# Substitutions in a nanobody against a Thermoplasmata sterol binding protein

The target was a sterol binding protein from Thermoplasmata: MTMEEQLRGLIDKFNKKMAEDEKMRDEVKHLTKTVNIDLDTEKYSFKLENAEIFDFSCTALNEADVVITSTPENLQKLLDKELRPMRAYLTKKITIKGKIQDLMFLKKFF

The starting nanobody, numbered sequentially along its chain: QVQLQESGGGLVQAGGSLRLSCTYSGQTSGILALGWFRQAPGKERETVATIQIKTGKAQYADAVKGRFTISRDNAKDTVYLEMNSLKPEDTAVYYCASLTVDDDDEPTYNWGQGTQVTVSS

The predicted pose of the binder on its target:
Amino acid sequence: MTMEEQLRGLIDKFNKKMAEDEKMRDEVKHLTKTVNIDLDTEKYSFKLENAEIFDFSCTALNEADVVITSTPENLQKLLDKELRPMRAYLTKKITIKGKIQDLMFLKKFF
Amino acid sequence: QVQLQESGGGLVQAGGSLRLSCTYSGQTSGILALGWFRQAPGKERETVATIQIKTGKAQYADAVKGRFTISRDNAKDTVYLEMNSLKPEDTAVYYCASLTVDDDDEPTYNWGQGTQVTVSS
Repeated sequence: MTMEEQLRGLIDKFNKKMAEDEKMRDEVKHLTKTVNIDLDTEKYSFKLENAEIFDFSCTALNEADVVITSTPENLQKLLDKELRPMRAYLTKKITIKGKIQDLMFLKKFF
Repeated sequence: QVQLQESGGGLVQAGGSLRLSCTYSGQTSGILALGWFRQAPGKERETVATIQIKTGKAQYADAVKGRFTISRDNAKDTVYLEMNSLKPEDTAVYYCASLTVDDDDEPTYNWGQGTQVTVSS
């Protein structure tokens, strides 16, 4: 099992939700961010613009606006709803380098 | 629930300085961020400065950049706002607030009662 397939699934779910829920889309449509996801042995990146995630890659960008750091185990728990996003941040099971608004994206992404 | 109590407001001459303090207590383990907000008469409450709990990173409104500094003393459960080069436009009630996660993983604000800052020319 690879985190790539699960992350692509999460991105598809996010993009569908943004297309279907105008209120949710309005909350994020002004964000323009580059994102790195660092899972120790696995690295990913994508772009967020106009409430859409695109340009997913299995590599990290040299610099990103938001850097999400975790482990494959904790990411799996987030996907399985065994770990809640804000509580994961508070207990350092996920760390985020970015602005306060980027915490709100975390809640919507997971 | 988080309780917040502000102090340090008062009357000051333009160009002067004040330091606001806010102690927080209660269910503080869920705090994501702390901040200072202000509301002048007839205006909406606006963000002045925020500080993230886990990183210590601060953000400021454009109107106060370079003049105000937010900081936190973890040992005293206290957040500060150092206000320098004060202008009459800074006159407002200043509120301390926490962005706190509830039982549903939902961020909500908790507010203090406010402290008056008056800047005379």

All structures and binding effects described here were computed, not measured.

## CDR3 and CDR1 along the target's helices

The first design changed D to N at position 105 in CDR3. D105 had packed against the target's R84 and M86 and hydrogen bonded to the backbone of M86 and R87. Predicted binding went down relative to the reference, which was the starting nanobody. The variant could not be placed reliably on the target. Asparagine is nearly the same shape as aspartate, so the charged carboxylate probably mattered, as it suits backbone NH groups near the start of a helix.

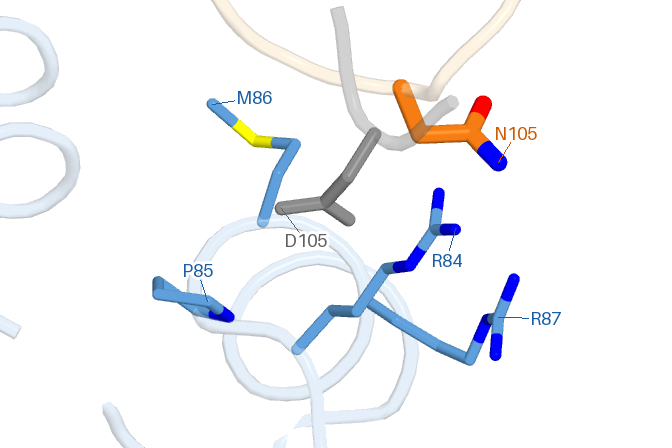
D to N at position 105 beside target R84, M86 and R87, with the old side chain gray, the new one orange and target residues blue. Here and below, any dashes link polar atoms that lie close in one sampled model; the text goes by what most predictions agree on, which may be fewer bonds.

The next design changed the same backbone-binding aspartate, D to P at position 105. In the binder, proline compromised the predicted affinity. No dependable pose emerged. Its side chain cannot hydrogen bond, and its ring may also have constrained the loop.

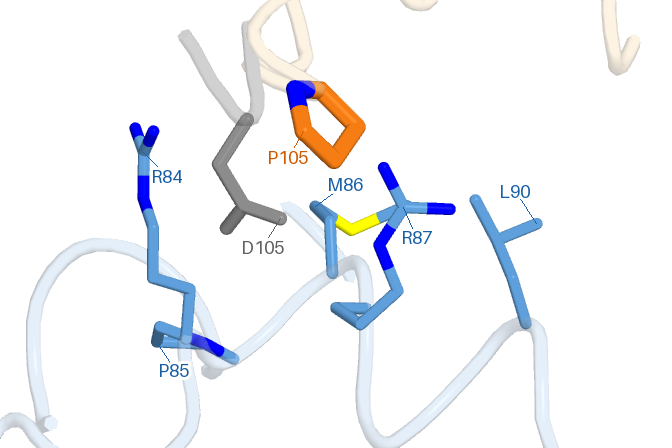
D to P at position 105, with target R84, M86 and R87.

Earlier in CDR3 came V to E at position 101, where valine had rested on the target's M86 and L90. The modeled complex suggested looser binding than the reference. The binding mode became uncertain, plausibly because a polar side chain is costly to bury against methionine and leucine.

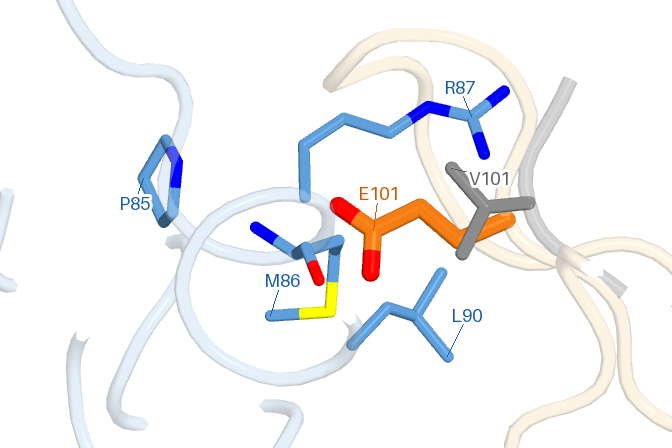
V to E at position 101, laid onto the reference pose near target M86, R87 and L90.

In CDR1, I to W at position 31 replaced a residue that only grazed the target's L90. Predicted binding fell. There was no trustworthy pose, and so marginal a contact does not explain the loss, although the bulky indole may have disturbed the loop itself.

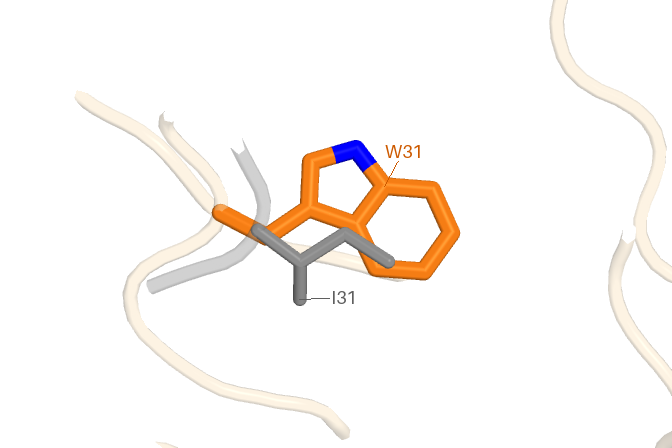
I to W at position 31, laid onto the reference pose, with no target residue close enough to draw.

Back in CDR3, E to G at position 106 replaced a glutamate that formed a salt bridge with the target's K107. This gave a weaker computed affinity. The complex was no longer well defined. Glycine cannot pair with lysine and makes a loop more flexible, and either effect could have contributed.

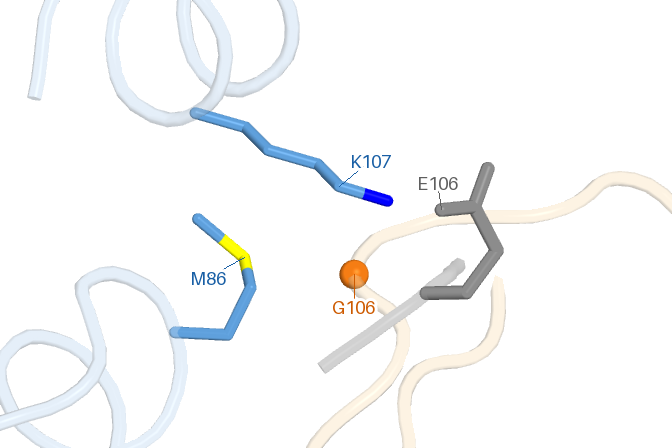
E to G at position 106, with target M86 and K107.

One design combined L to I at position 32 with D to E at position 105. L32 in CDR1 had packed on the target's M86, Y89 and L90, while D105 held the backbone of M86 and R87. Modeling suggested that the pair loosened binding. It yielded no reliable pose, and this design alone could not show which substitution was responsible.

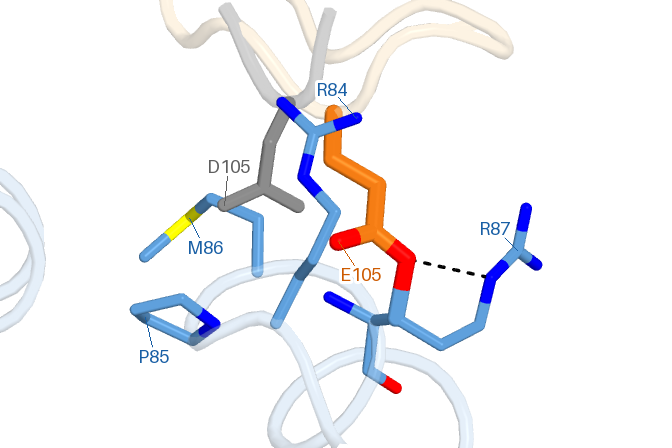
D to E at position 105, with target R84, M86 and R87.

Another paired I to V at position 31 with L to I at position 32, changing both the light touch on the target's L90 and the packing on M86, Y89 and L90. Predicted binding was down against the reference. Placement was again uncertain. Both side chains stayed hydrophobic, so shape may have mattered, but neither substitution was isolated.

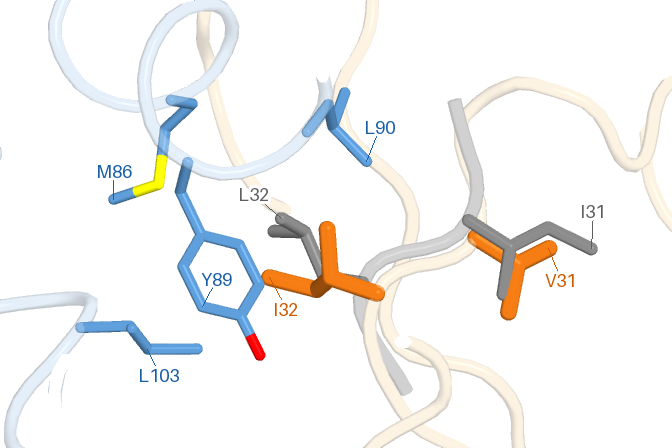
I to V at position 31 and L to I at position 32, with target M86, Y89 and L90.

D to E at position 105 was then made alone, at the residue bonded to the backbone of the target's M86 and R87. The expected affinity was compromised, and no convincing pose was found. Glutamate keeps the charge but reaches one carbon further. Taken with asparagine and proline, this suggested that the site needed both the charge and the short reach of aspartate.

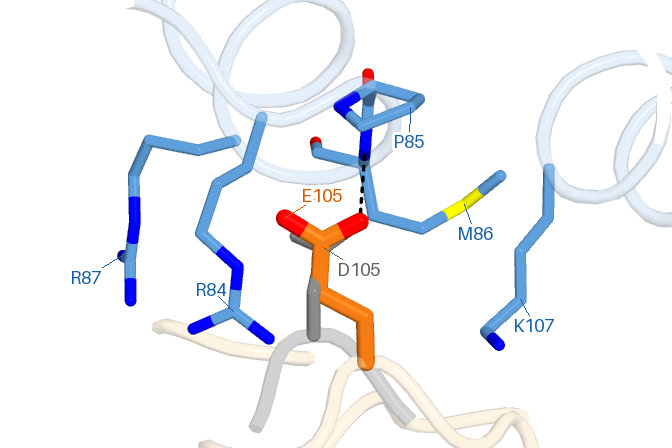
D to E at position 105 on its own, with target R84, M86, R87 and K107.

## CDR2 beside Y89 and G98

In CDR2, K to N at position 54 replaced a lysine that lay against the target's Y89, L90 and K92 and hydrogen bonded to the L90 backbone. The model suggested essentially unchanged binding, and the reference stayed as it was. N54 packed on Y89 and K92 and bonded to the Y89 backbone instead. One polar contact had apparently been traded for another.

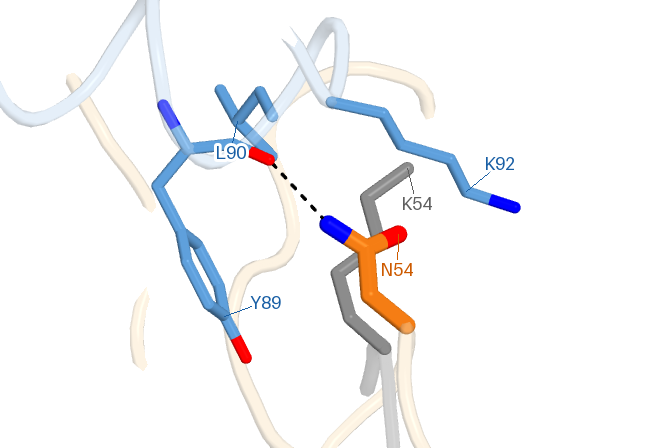
K to N at position 54, with target Y89, L90 and K92.

Nearby, K to R at position 57 changed a residue with no consistent target contact. Predicted binding was flat, and the substitution was not kept. R57 just brushed the target's G98, while the backbone hydrogen bond from binder D104 to target R84 disappeared. Exchanging one long cation for another at the rim seemed to matter little.

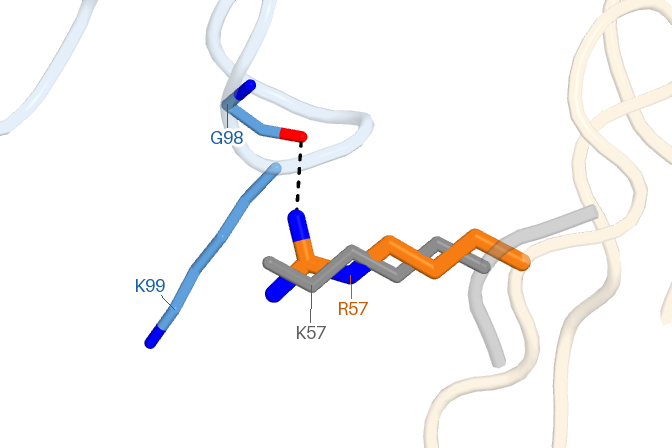
K to R at position 57, with target G98 and K99.

## CDR1 and CDR3 around L90 and I100

The next design carried I to L at position 31 and A to K at position 33. I31 had scarcely reached the target's L90, whereas A33 packed on I100. Together they compromised the predicted affinity. The model settled on no clear pose. A long, charged lysine could be hard to fit where a methyl group had met isoleucine, but the two effects were not separated.

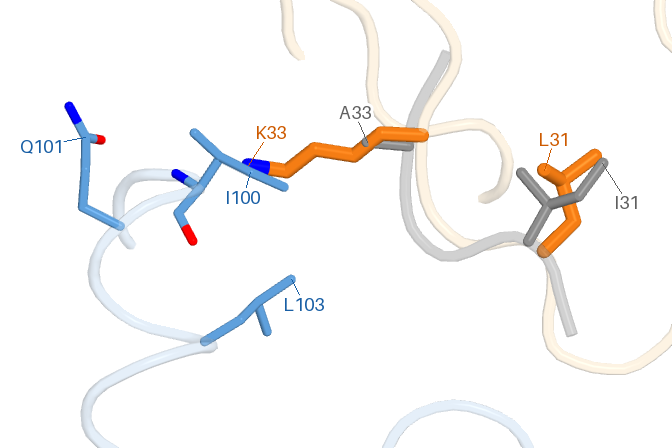
I to L at position 31 and A to K at position 33, laid onto the reference pose near target I100, Q101 and L103.

V to Q at position 101 returned to the valine that sat on the target's M86 and L90. Modeling pointed to much looser binding, with no reliable placement. Since neutral glutamine fared badly as well as glutamate, charge alone was unlikely to be the problem. The site seemed to prefer a compact, nonpolar side chain.

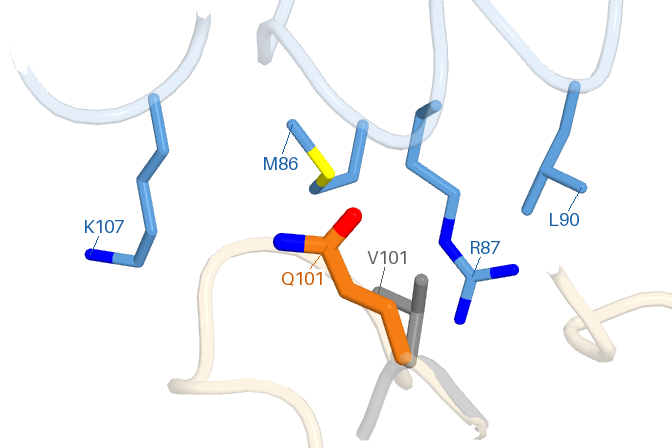
V to Q at position 101, laid onto the reference pose near target M86, R87 and L90.

In CDR1, G to D at position 30 put a side chain where glycine had only skimmed the target's R87 and L90. Predicted binding went up, and this design became the reference. D30 formed a salt bridge with R87, and binder E106 gained packing against target K107. The likely benefit was giving the arginine a charged partner without displacing any hydrophobic contact.

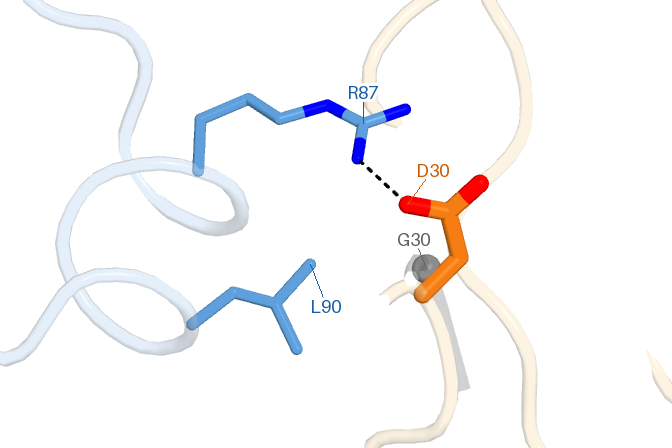
G to D at position 30, with target R87 and L90.

On that background came L to Y at position 32, the leucine seated on the target's Y89 and L90 patch. The computed affinity was severely compromised, and the pose could not be established. The larger ring and its hydroxyl probably did not fit a space that suited leucine.

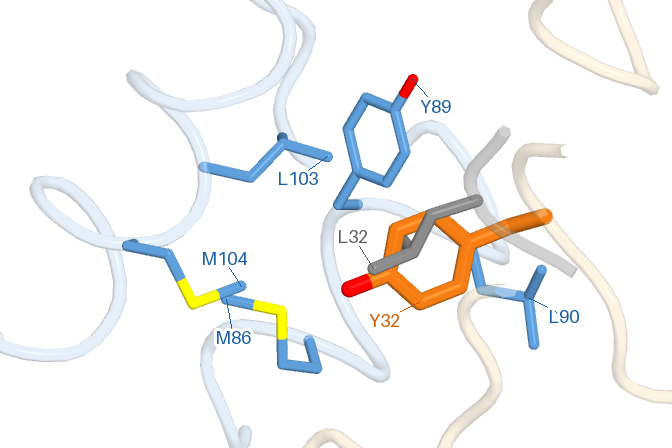
L to Y at position 32, with target M86, Y89, L90 and L103.

## CDR2 across Y89, L90 and the G98 loop

K to L at position 54 replaced the lysine that had touched the target's Y89, L90 and K92 and bonded to the L90 backbone. The modeled complex suggested much tighter binding, and this became the reference, with D30 retained. L54 packed on Y89 and L90 and made no hydrogen bond. Asparagine had also removed the positive charge, without benefit on the earlier background, so the gain probably came from nonpolar packing on these two side chains.

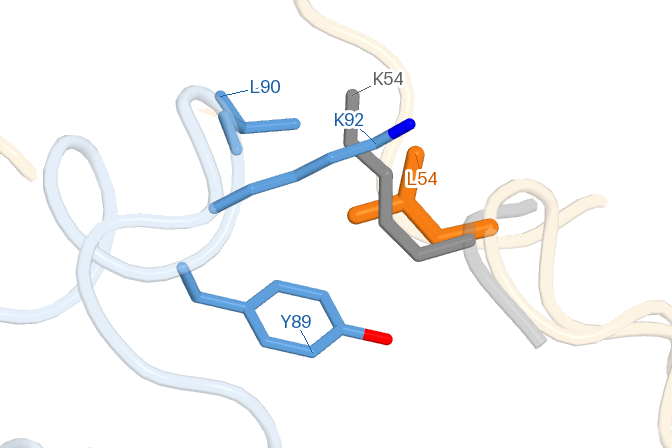
K to L at position 54, with target Y89, L90 and K92.

Q to E at position 52 altered a glutamine that hydrogen bonded to the backbone of the target's G98 and packed on I100. Predicted binding dropped. E52 still touched I100 but lost the hydrogen bond. Binder T50 also lost I100, and binder Q59 lost both its packing on K99 and its bond to the I100 backbone. Glutamine can donate to a backbone carbonyl and charged glutamate cannot, which may have unsettled this whole edge.

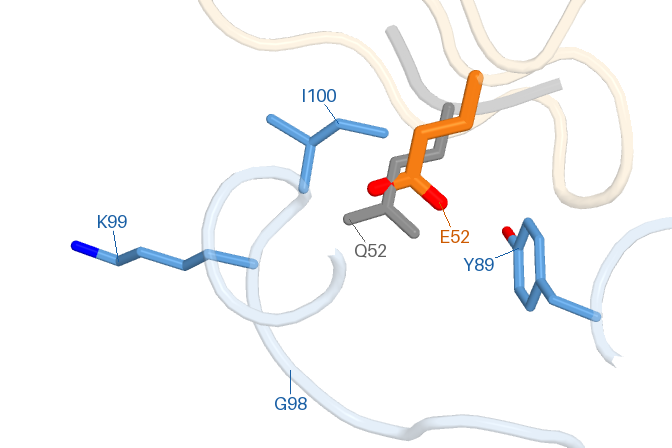
Q to E at position 52, with target G98, K99 and I100.

## The rim and the K107 helix

S to Y at position 29 was combined with D to Q at position 104. S29 had made only glancing contact with the target's L90, and D104 had bonded through its own backbone to R84. The pair gave a far weaker predicted affinity. Both contacts persisted, while binder L99 gained packing on target I100 and binder T50 lost it. These small shifts did not explain so large a loss, and neither substitution was tested alone.

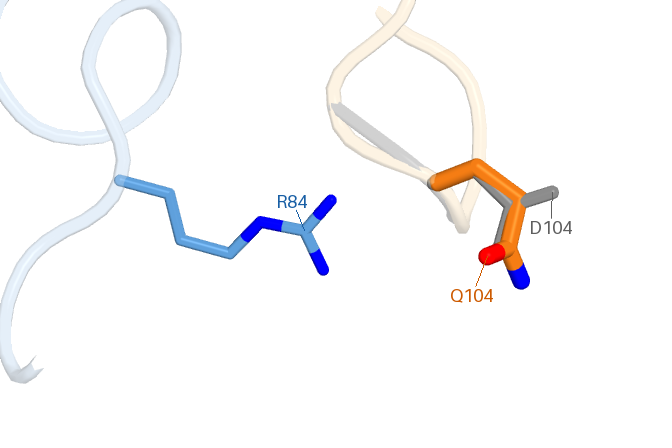
D to Q at position 104, with target R84.

In CDR3, P to K at position 107 replaced a proline nestled against the target's M86, M104 and K107. The model indicated much looser binding and offered no dependable pose. Lysine probably gave up the ring's rigidity and snug fit against the methionines, while bringing a positive charge near the target's own lysine.

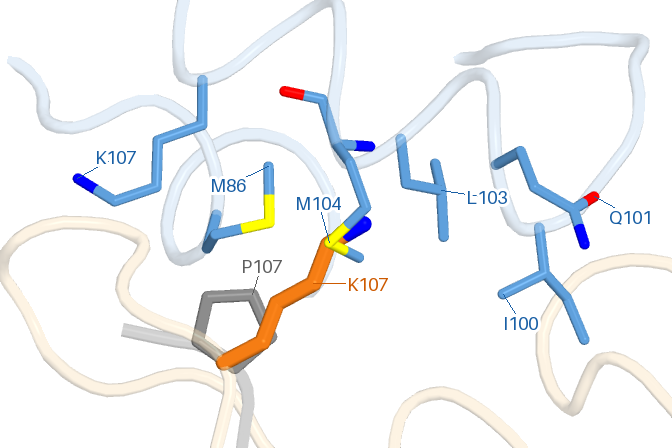
P to K at position 107, laid onto the reference pose near target M86, M104 and K107.

K to L at position 57 was made together with Y to W at position 109. K57 in CDR2 had just brushed the target's G98, and Y109 in CDR3 had no persistent target contact. Predicted binding went up, making this the new reference. L57 still only grazed G98 and W109 made no lasting contact, so the contacts did not account for the gain, and neither substitution could be credited individually.

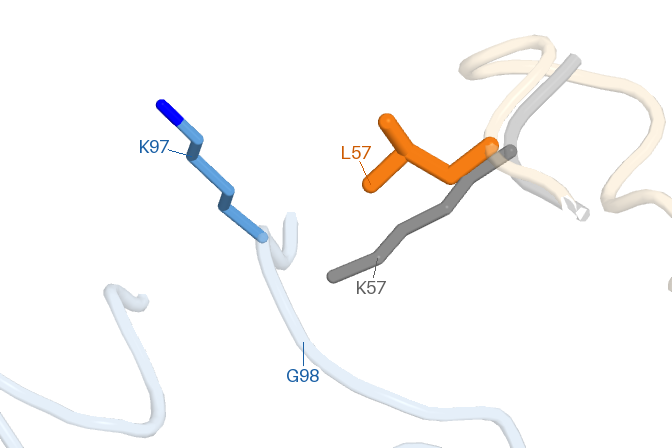
K to L at position 57, with target K97 and G98.

## The interface as a whole

That design was the best overall, carrying G to D at position 30, K to L at position 54, K to L at position 57 and Y to W at position 109. Its predicted binding was far better than that of the starting nanobody, though the modeled interface was only moderately certain.

Its sequence was: QVQLQESGGGLVQAGGSLRLSCTYSGQTSDILALGWFRQAPGKERETVATIQILTGLAQYADAVKGRFTISRDNAKDTVYLEMNSLKPEDTAVYYCASLTVDDDDEPTWNWGQGTQVTVSS

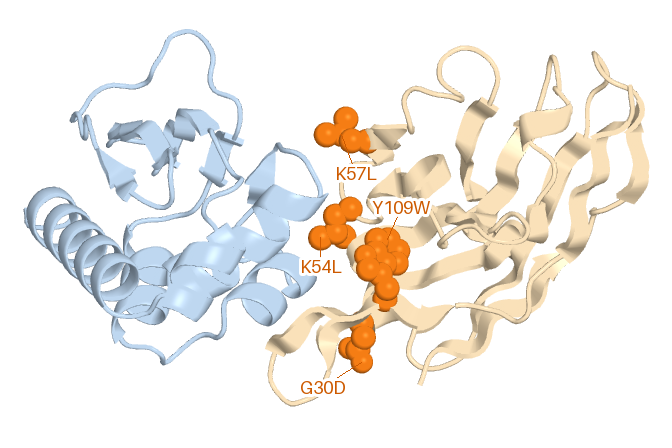
The final complex, with the target pale blue, the binder pale orange and the side chains that differ from the start as orange spheres.

The predictions favored compact nonpolar side chains over the target's M86, Y89, L90 and M104, supplied by binder L32, L54, V101 and P107. Around that patch they favored acids facing the target's basic residues, with D30 paired to R87 and E106 to K107. Position 105 preferred aspartate, whose length and charge appeared to suit the backbone of M86 and R87. Along the target's G98 to I100 stretch, the favored arrangement had neutral Q52 and Q59 bonding to the backbone, with small A33 and T50 against I100. L57 and W109 were favored only as a pair.

The predictions argued against long polar side chains at binder position 101, lysine at 107, bulky aromatics at 31 or 32, an acid at 52, glycine at 106, and even conservative replacements for D105.